An aspartate on a helix, flanked by hydrophobic side chains, marks the site studied here on a putative lipoprotein from Cystobacterineae. The binder is a nanobody. Every structure is computed, and every outcome reflects a predicted interface score, not a measured affinity.

Target sequence: MPTALSEPVRFPDSYDGSVRTEGAATRALAVAMNDFLPPGRSLKGENPPVARCLSRWETYDISILRATDDLFFIQFSPILARCGLDDSTIMDAGAEYAVDGQGRILAVH

Starting nanobody: QVQLVESGGALVQPGGSLRLSCAASGFTLSGPSMSWYRQAPGKEREWVAAITGILRLTSYEDSVKGRFTISRDDARNTVYLQMNSLKPEDTAVYYCARQDYYGGGPYLYWGQGTQVTVSS

The predicted pose of the binder on its target:
Amino acid sequence: MPTALSEPVRFPDSYDGSVRTEGAATRALAVAMNDFLPPGRSLKGENPPVARCLSRWETYDISILRATDDLFFIQFSPILARCGLDDSTIMDAGAEYAVDGQGRILAVH
Amino acid sequence: QVQLVESGGALVQPGGSLRLSCAASGFTLSGPSMSWYRQAPGKEREWVAAITGILRLTSYEDSVKGRFTISRDDARNTVYLQMNSLKPEDTAVYYCARQDYYGGGPYLYWGQGTQVTVSS
Repeated sequence: MPTALSEPVRFPDSYDGSVRTEGAATRALAVAMNDFLPPGRSLKGENPPVARCLSRWETYDISILRATDDLFFIQFSPILARCGLDDSTIMDAGAEYAVDGQGRILAVH
Repeated sequence: QVQLVESGGALVQPGGSLRLSCAASGFTLSGPSMSWYRQAPGKEREWVAAITGILRLTSYEDSVKGRFTISRDDARNTVYLQMNSLKPEDTAVYYCARQDYYGGGPYLYWGQGTQVTVSS
């Protein structure tokens, strides 16, 4: 039985000019993301179009701030225009996470 | 120390209702996602429902959709599970859980659980 051909993925020869991030900050980000919008679940809310918008990572700008070697702040800022909603439908939908150097969530507001 | 204490479990007849409570201490409930799990005799613990902190988005396992409602009261640092139209299949120990991702994988803080028994 013939198999349909697919285009192979070609990896780059170098990563010069890439955006680099430190591993501890990336771990803190991953922990905050998984808490904010848990993967693998069908998340629902009282206003379905708004809930669908707020359930996708594409809606958010994300800021990562390393305050100390052992403290990171992660901010999720929703941009409702990215799902065709205007700012008048905005509720307090953003979040800030404080995460330590071991990946433990210290606070959320 | 993070502590979760479940309460409200009881013996009820099929079709009945119960509200479970989960009192949290050692952390502020207002942020983290919280969930309910259950474990029937001889079975593995299974996820039942979850609620996110800030956005209050909810998710339910298919067999409880429409019958169970998860909610949180941040002022009381408490998570609830309202269970309606209870069936014998809902008989289990119910656990409140906070999911942490320390060490790169999911890690759950559990309470001791509260027994729900549905039988005639």

Numbering runs sequentially along each chain, not by an antibody scheme. The aspartate is target D35, hydrogen-bonded to S33 in the nanobody's CDR1. CDR2 lays T52, I54, L55 and L57 against a largely hydrophobic surface, while T58 and S59 bond to the backbone of target K44 and S42. Framework W47 rests on target R41, and CDR3 contributes Y101 and Y102. Each round alters the incumbent, the best design so far, and is compared with it.

Round 1 makes L57S in CDR2, where the leucine sits against target L43, K44 and A51. Predicted affinity falls sharply. The variant has no reliable placement on the target, so its contacts cannot be read. A small polar serine probably leaves bare the nonpolar surface that leucine covers.

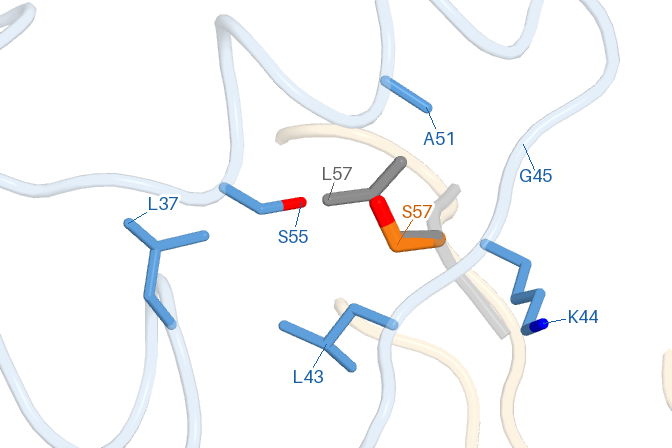
L57S overlaid on the incumbent's pose near target L43, K44 and A51, with the old side chain gray, the new one orange and target residues blue. Here and below, any dashes link polar atoms that lie close in one sampled model; the text goes by what most predictions agree on, which may be fewer bonds.

Round 2 tries A50K, at a CDR2 alanine that just grazes target R41. The variant is far inferior by the score, and no dependable complex emerges. A long, positive lysine beside an arginine plausibly brings both crowding and charge repulsion.

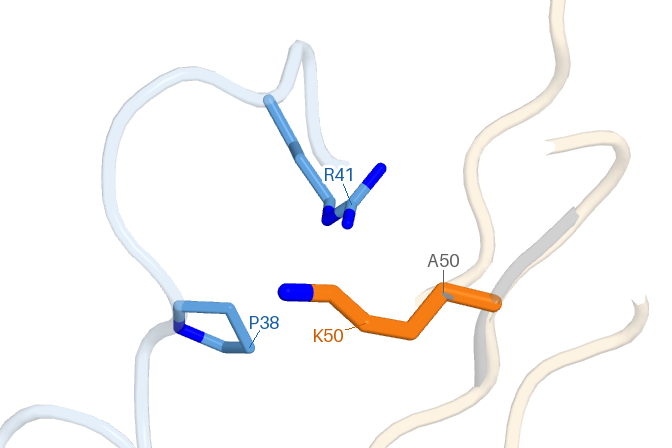
A50K overlaid on the incumbent's pose, beside target P38 and R41.

Round 3 moves to CDR3 with Q99R, replacing a glutamine in faint contact with target D35. This is a much poorer predicted binder, with an uncertain binding mode. Arginine might seem suited to an aspartate, but target R41 is also nearby and may repel it.

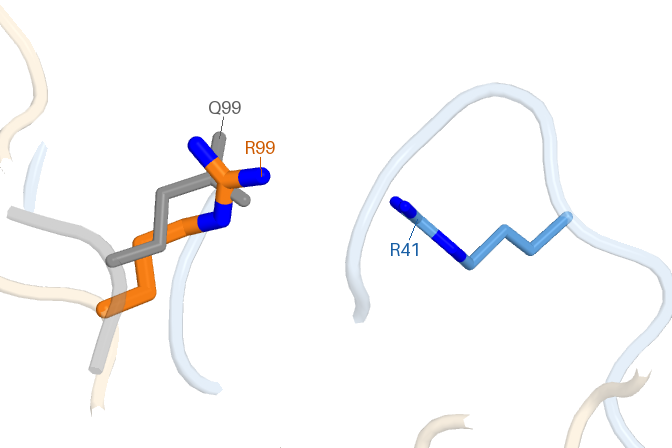
Q99R, shown with target R41.

Round 4 tests I54V in CDR2, where the isoleucine lies on target A95 and V108. The score is essentially level, and the incumbent stays. Valine keeps target A95 and meets F36 in place of V108, so one hydrophobic contact seems to substitute for another.

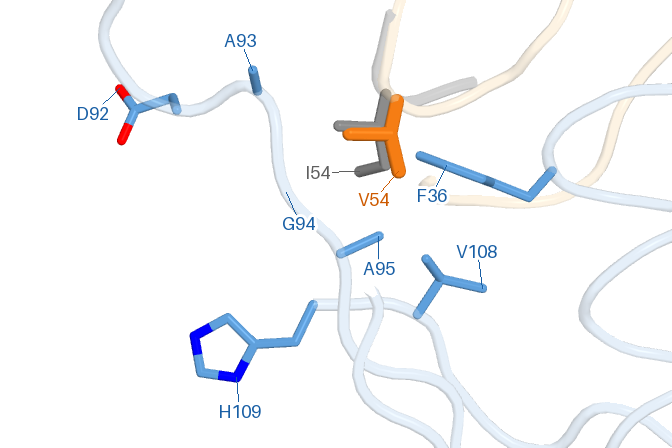
I54V among target F36, A95 and V108.

Round 5 combines L55Y/Y102T. Binder L55 nestles among target F36, L54 and A93, while binder Y102 hydrogen-bonds to target Q102 and leans on it and R104. Predicted affinity falls steeply, and the nanobody cannot be placed with confidence. Tyrosine may be too large and polar for the leucine's niche, though the loss of the CDR3 ring could also matter.

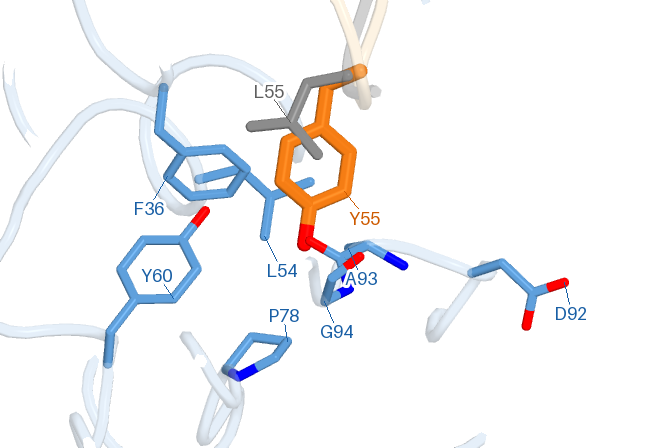
L55Y overlaid on the incumbent's pose, near target F36, L54 and A93.

Round 6 makes P32Y/T52G. The CDR1 proline only brushes target D35 and V108, and the CDR2 threonine rests on target P38. The pair is inferior by the score and yields no trustworthy structure. Glycine removes the side chain that meets P38 and may loosen the loop, but its effect cannot be separated from the tyrosine's.

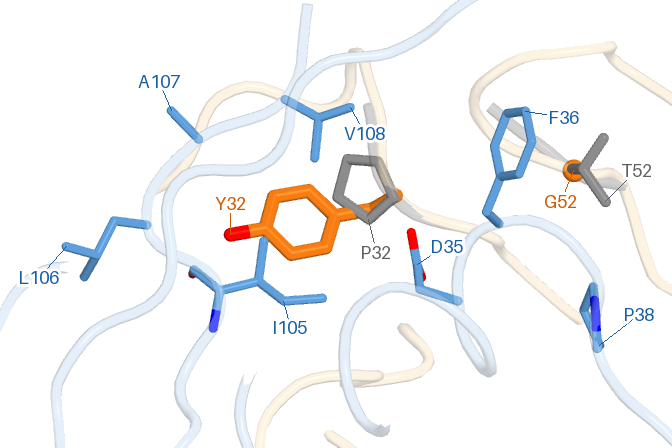
P32Y/T52G overlaid on the incumbent's pose, with target D35, P38 and V108.

Round 7 changes that threonine alone, with T52F at its contact with target P38. The result is a far poorer predicted binder whose orientation is unresolved. The space beside the proline is probably too tight for an aromatic ring.

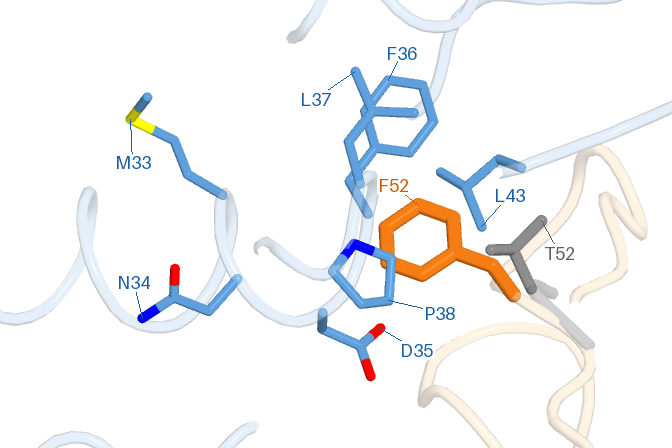
T52F overlaid on the incumbent's pose, near target F36, P38 and L43.

Round 8 introduces S33R. The serine bonds through its backbone to target D35 and also to that residue's backbone. Predicted affinity falls a long way, leaving no credible model of the complex. Arginine's length may disrupt this close approach, outweighing any attraction to the aspartate.

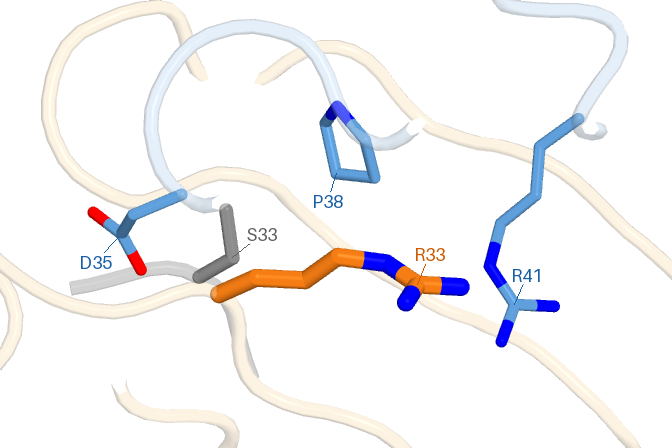
S33R overlaid on the incumbent's pose, with target D35, P38 and R41.

Round 9 pairs A50W/Y102E, replacing the alanine near target R41 and the tyrosine on target Q102 and R104. The variant is a poorer predicted binder, and its contacts are uncertain. Tryptophan may overfill its space, and glutamate gives up an aromatic surface; either could be responsible.

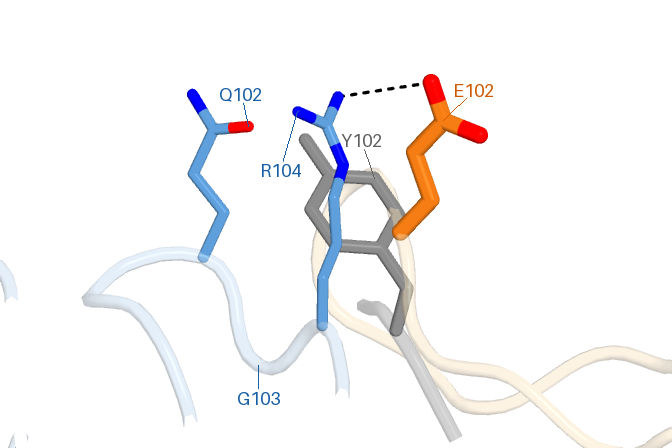
Y102E beside target Q102, G103 and R104.

Round 10 tries A50V, again at the alanine that skims target R41. Predicted affinity rises, and this variant becomes the incumbent. Valine lightly touches target P38, R41 and L43, while binder Y102 ceases to lie against target R104. A modest nonpolar addition probably fills a gap that suits neither lysine nor tryptophan.

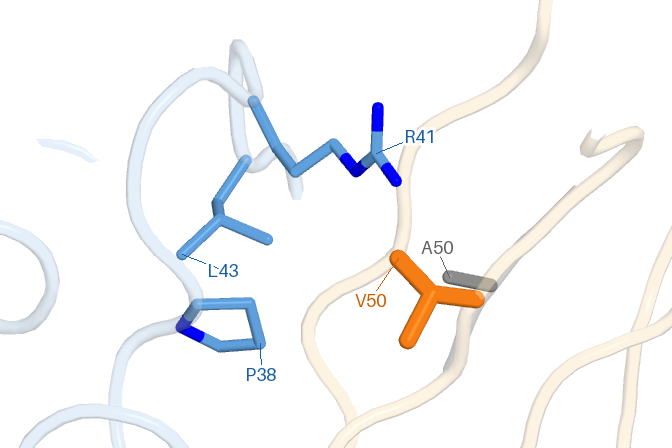
A50V with target P38, R41 and L43.

Round 11, with V50 carried forward, makes S33Q/Y102T. The serine bonds to target D35, and the tyrosine now has no persistent target contact. The score is about unchanged, so neither change is kept. Glutamine retains the backbone bond to D35, bonds to the backbone of target N34 and lies on P38. Threonine only grazes target Q102 and R104, and binder R98 loses the bond it makes in the incumbent to the backbone of target I105. Gains and losses may cancel.

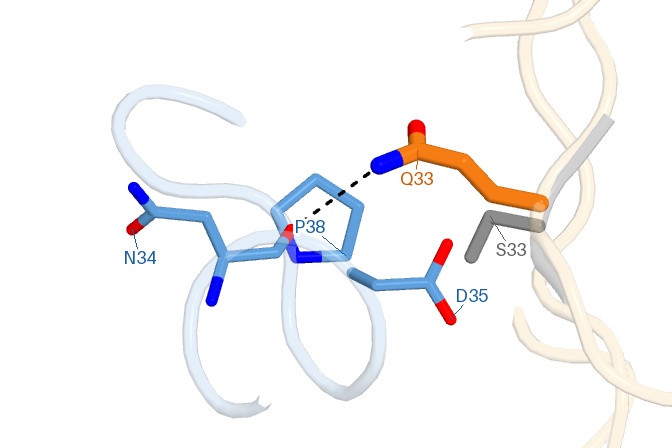
S33Q with target N34, D35 and P38.

Round 12 tests T52V/S59F in CDR2. The threonine meets target P38, while the serine lies against target R41 and bonds to the backbone of S42. The pair is greatly inferior by the score, with no convincing placement. Both changes remove a hydroxyl, and phenylalanine adds bulk, so lost hydrogen bonding and crowding are both plausible.

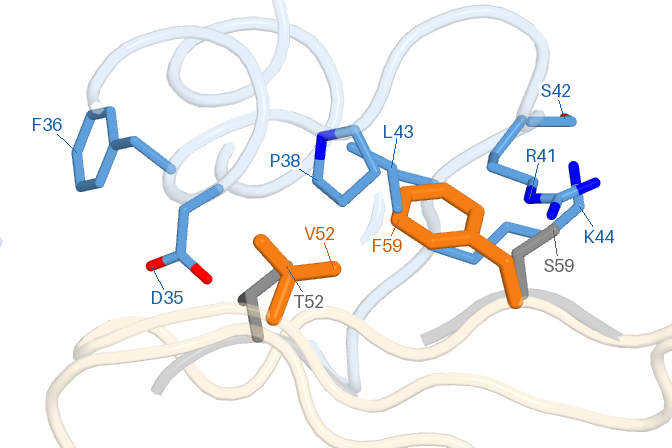
T52V/S59F overlaid on the incumbent's pose, near target P38, R41 and S42.

Round 13 makes L57Y, where the leucine now contacts target L43, K44, A51 and S55. Predicted affinity falls heavily, and the bound arrangement is unclear. Taken with the serine result, this suggests a pocket fitted to a medium-sized aliphatic side chain.

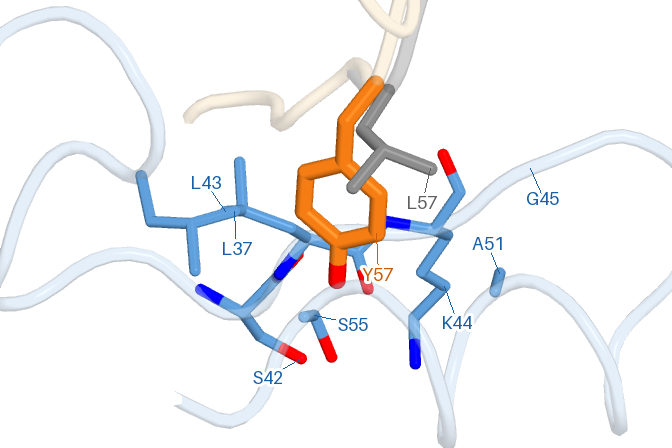
L57Y overlaid on the incumbent's pose, among target L43, K44, A51 and S55.

Round 14 alters CDR1 with G31I/S33Y. The glycine has marginal contact with target D35, Y97 and V108, and the serine holds its bonds to D35. This is a much poorer predicted binder, without a reliable pose. Two larger side chains may push the loop off the aspartate, though neither is tested alone.

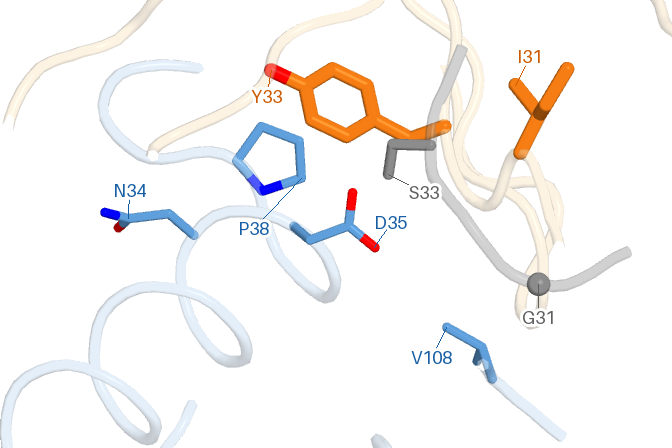
G31I/S33Y with target N34, D35, P38 and V108.

Round 15 stays in CDR1 with G31K/P32W. Both old residues brush target D35 and V108, and the glycine also skims Y97. The variant is inferior by the score. Lysine lies along target V108 and H109, tryptophan meets target I105, and binder I54 gains target F36. However, binder S33 loses its backbone bond to D35, and binder R98 its bond to I105. The added packing apparently does not repay the lost hydrogen bonds.

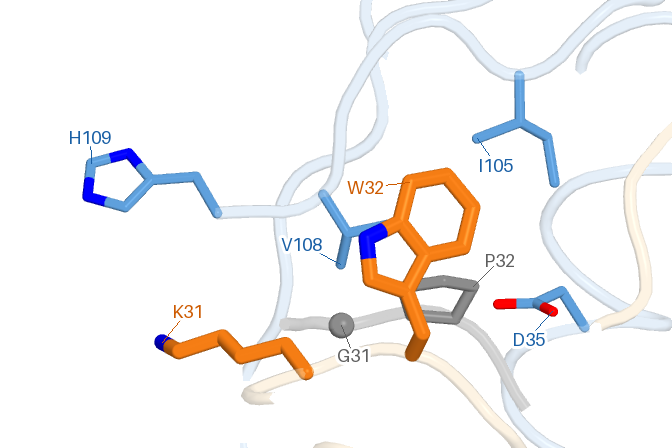
G31K/P32W with target D35, I105, V108 and H109.

Round 16 tries I54Y/L57Q. The isoleucine covers target A95 and V108, and the leucine fills the pocket of target L43, K44, A51 and S55. Predicted affinity falls markedly, and no firm model results. Making two aliphatic contacts more polar probably spoils CDR2's fit, consistent with the other changes at binder position 57, but each one's share is unknown.

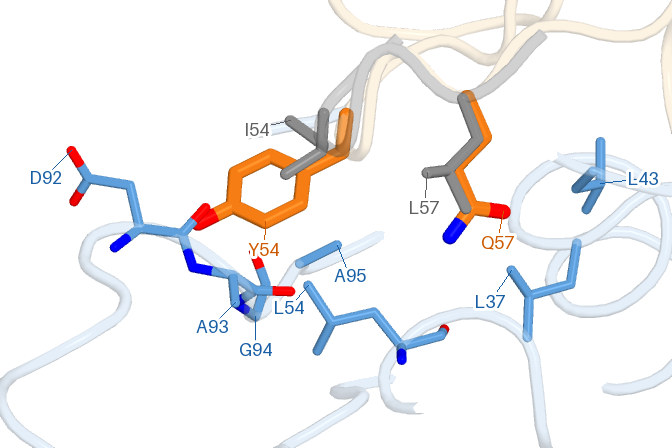
I54Y/L57Q overlaid on the incumbent's pose, near target L43, L54 and A95.

Round 17 makes G103H, at a CDR3 glycine that scarcely reaches target Q102. The score holds roughly steady, and the incumbent remains. Histidine touches the same residue just as lightly, suggesting a peripheral position with room to spare.

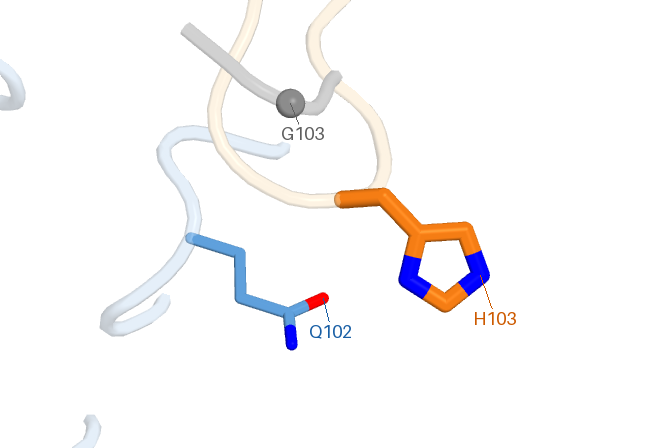
G103H beside target Q102.

Round 18 combines P32R/I54V. The proline grazes target D35 and V108, and the isoleucine sits on target A95 and V108. The variant is far superior by the score and becomes the incumbent, keeping V50. Arginine forms a salt bridge with target D35 and lies against I105, while valine contacts target F36 and A95. Binder S33 gains packing on target D35, and binder T52 on target L43. Binder S59 loses its packing on target R41, and binder R98 its bond to I105.

Since I54V alone is neutral in round 4, the arginine is the likely source of the gain, pairing its charge with the aspartate while the bonds of S33 survive. That earlier test lacks V50, however, and P32R is never tried alone, so cooperation remains possible.

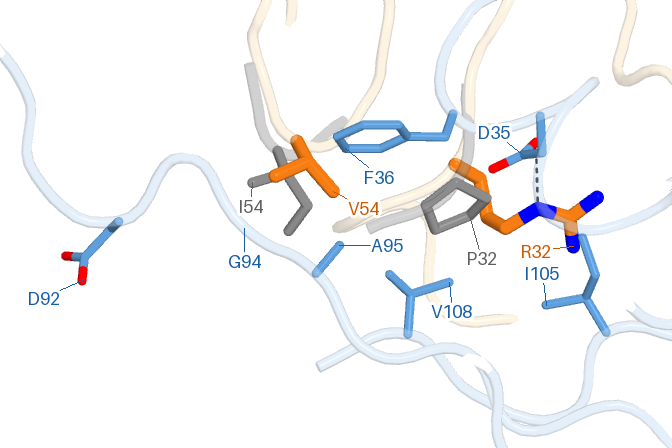
P32R/I54V with target D35, F36, A95 and I105.

Round 19 tests T52I, where the threonine now rests on target P38 and L43. Predicted affinity falls sharply, and the change is dropped. Isoleucine keeps both contacts, binder V50 gains packing on target R41, and binder L57 loses target S55. These small shifts do not explain so large a loss; threonine's size or hydroxyl may matter.

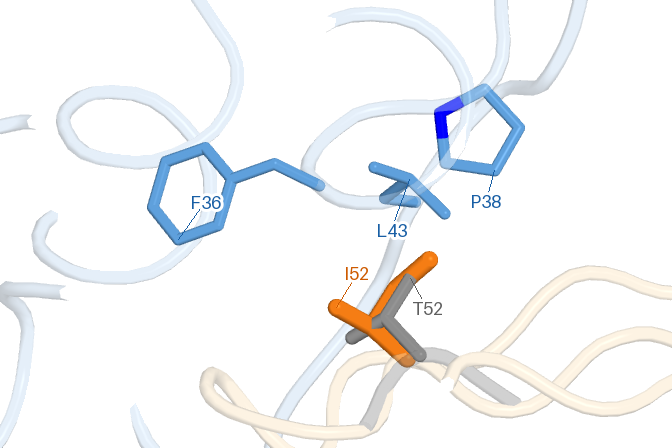
T52I with target F36, P38 and L43.

The best design overall is that of round 18, carrying P32R/A50V/I54V. It is a far better predicted binder than the start, and its interface is modelled with confidence.

Final nanobody: QVQLVESGGALVQPGGSLRLSCAASGFTLSGRSMSWYRQAPGKEREWVAVITGVLRLTSYEDSVKGRFTISRDDARNTVYLQMNSLKPEDTAVYYCARQDYYGGGPYLYWGQGTQVTVSS

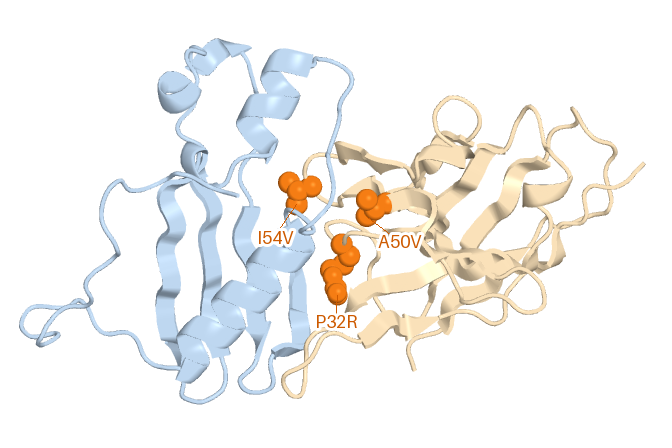
The whole final complex, with the target pale blue, the binder pale orange and the side chains that differ from the start as orange spheres.

The predictions favor a binder that engages target D35 from CDR1 and covers the neighboring hydrophobic surface with CDR2. In CDR1, that means arginine at position 32 for the salt bridge and a residue at 33 that preserves the backbone bond: serine serves, and glutamine appears tolerated. In CDR2, they favor valine at 50, threonine at 52, valine or isoleucine at 54, and leucines at 55 and 57. Binder T58 and S59 supply hydrogen bonds to the target backbone, while W47 and Y101 rest on target R41 and V31. Binder positions 102 and 103 look more permissive.

The predictions disfavor positive charge at binder positions 33, 50 and 99, so nearness to the aspartate is not enough to justify an arginine. They also disfavor every tested replacement of T52 or L57. Each variant that adds an aromatic ring to CDR1 or CDR2 scores lower, although many carry a second change. For the hydrophobic part of this site, the computed preference is for compact, closely fitted side chains.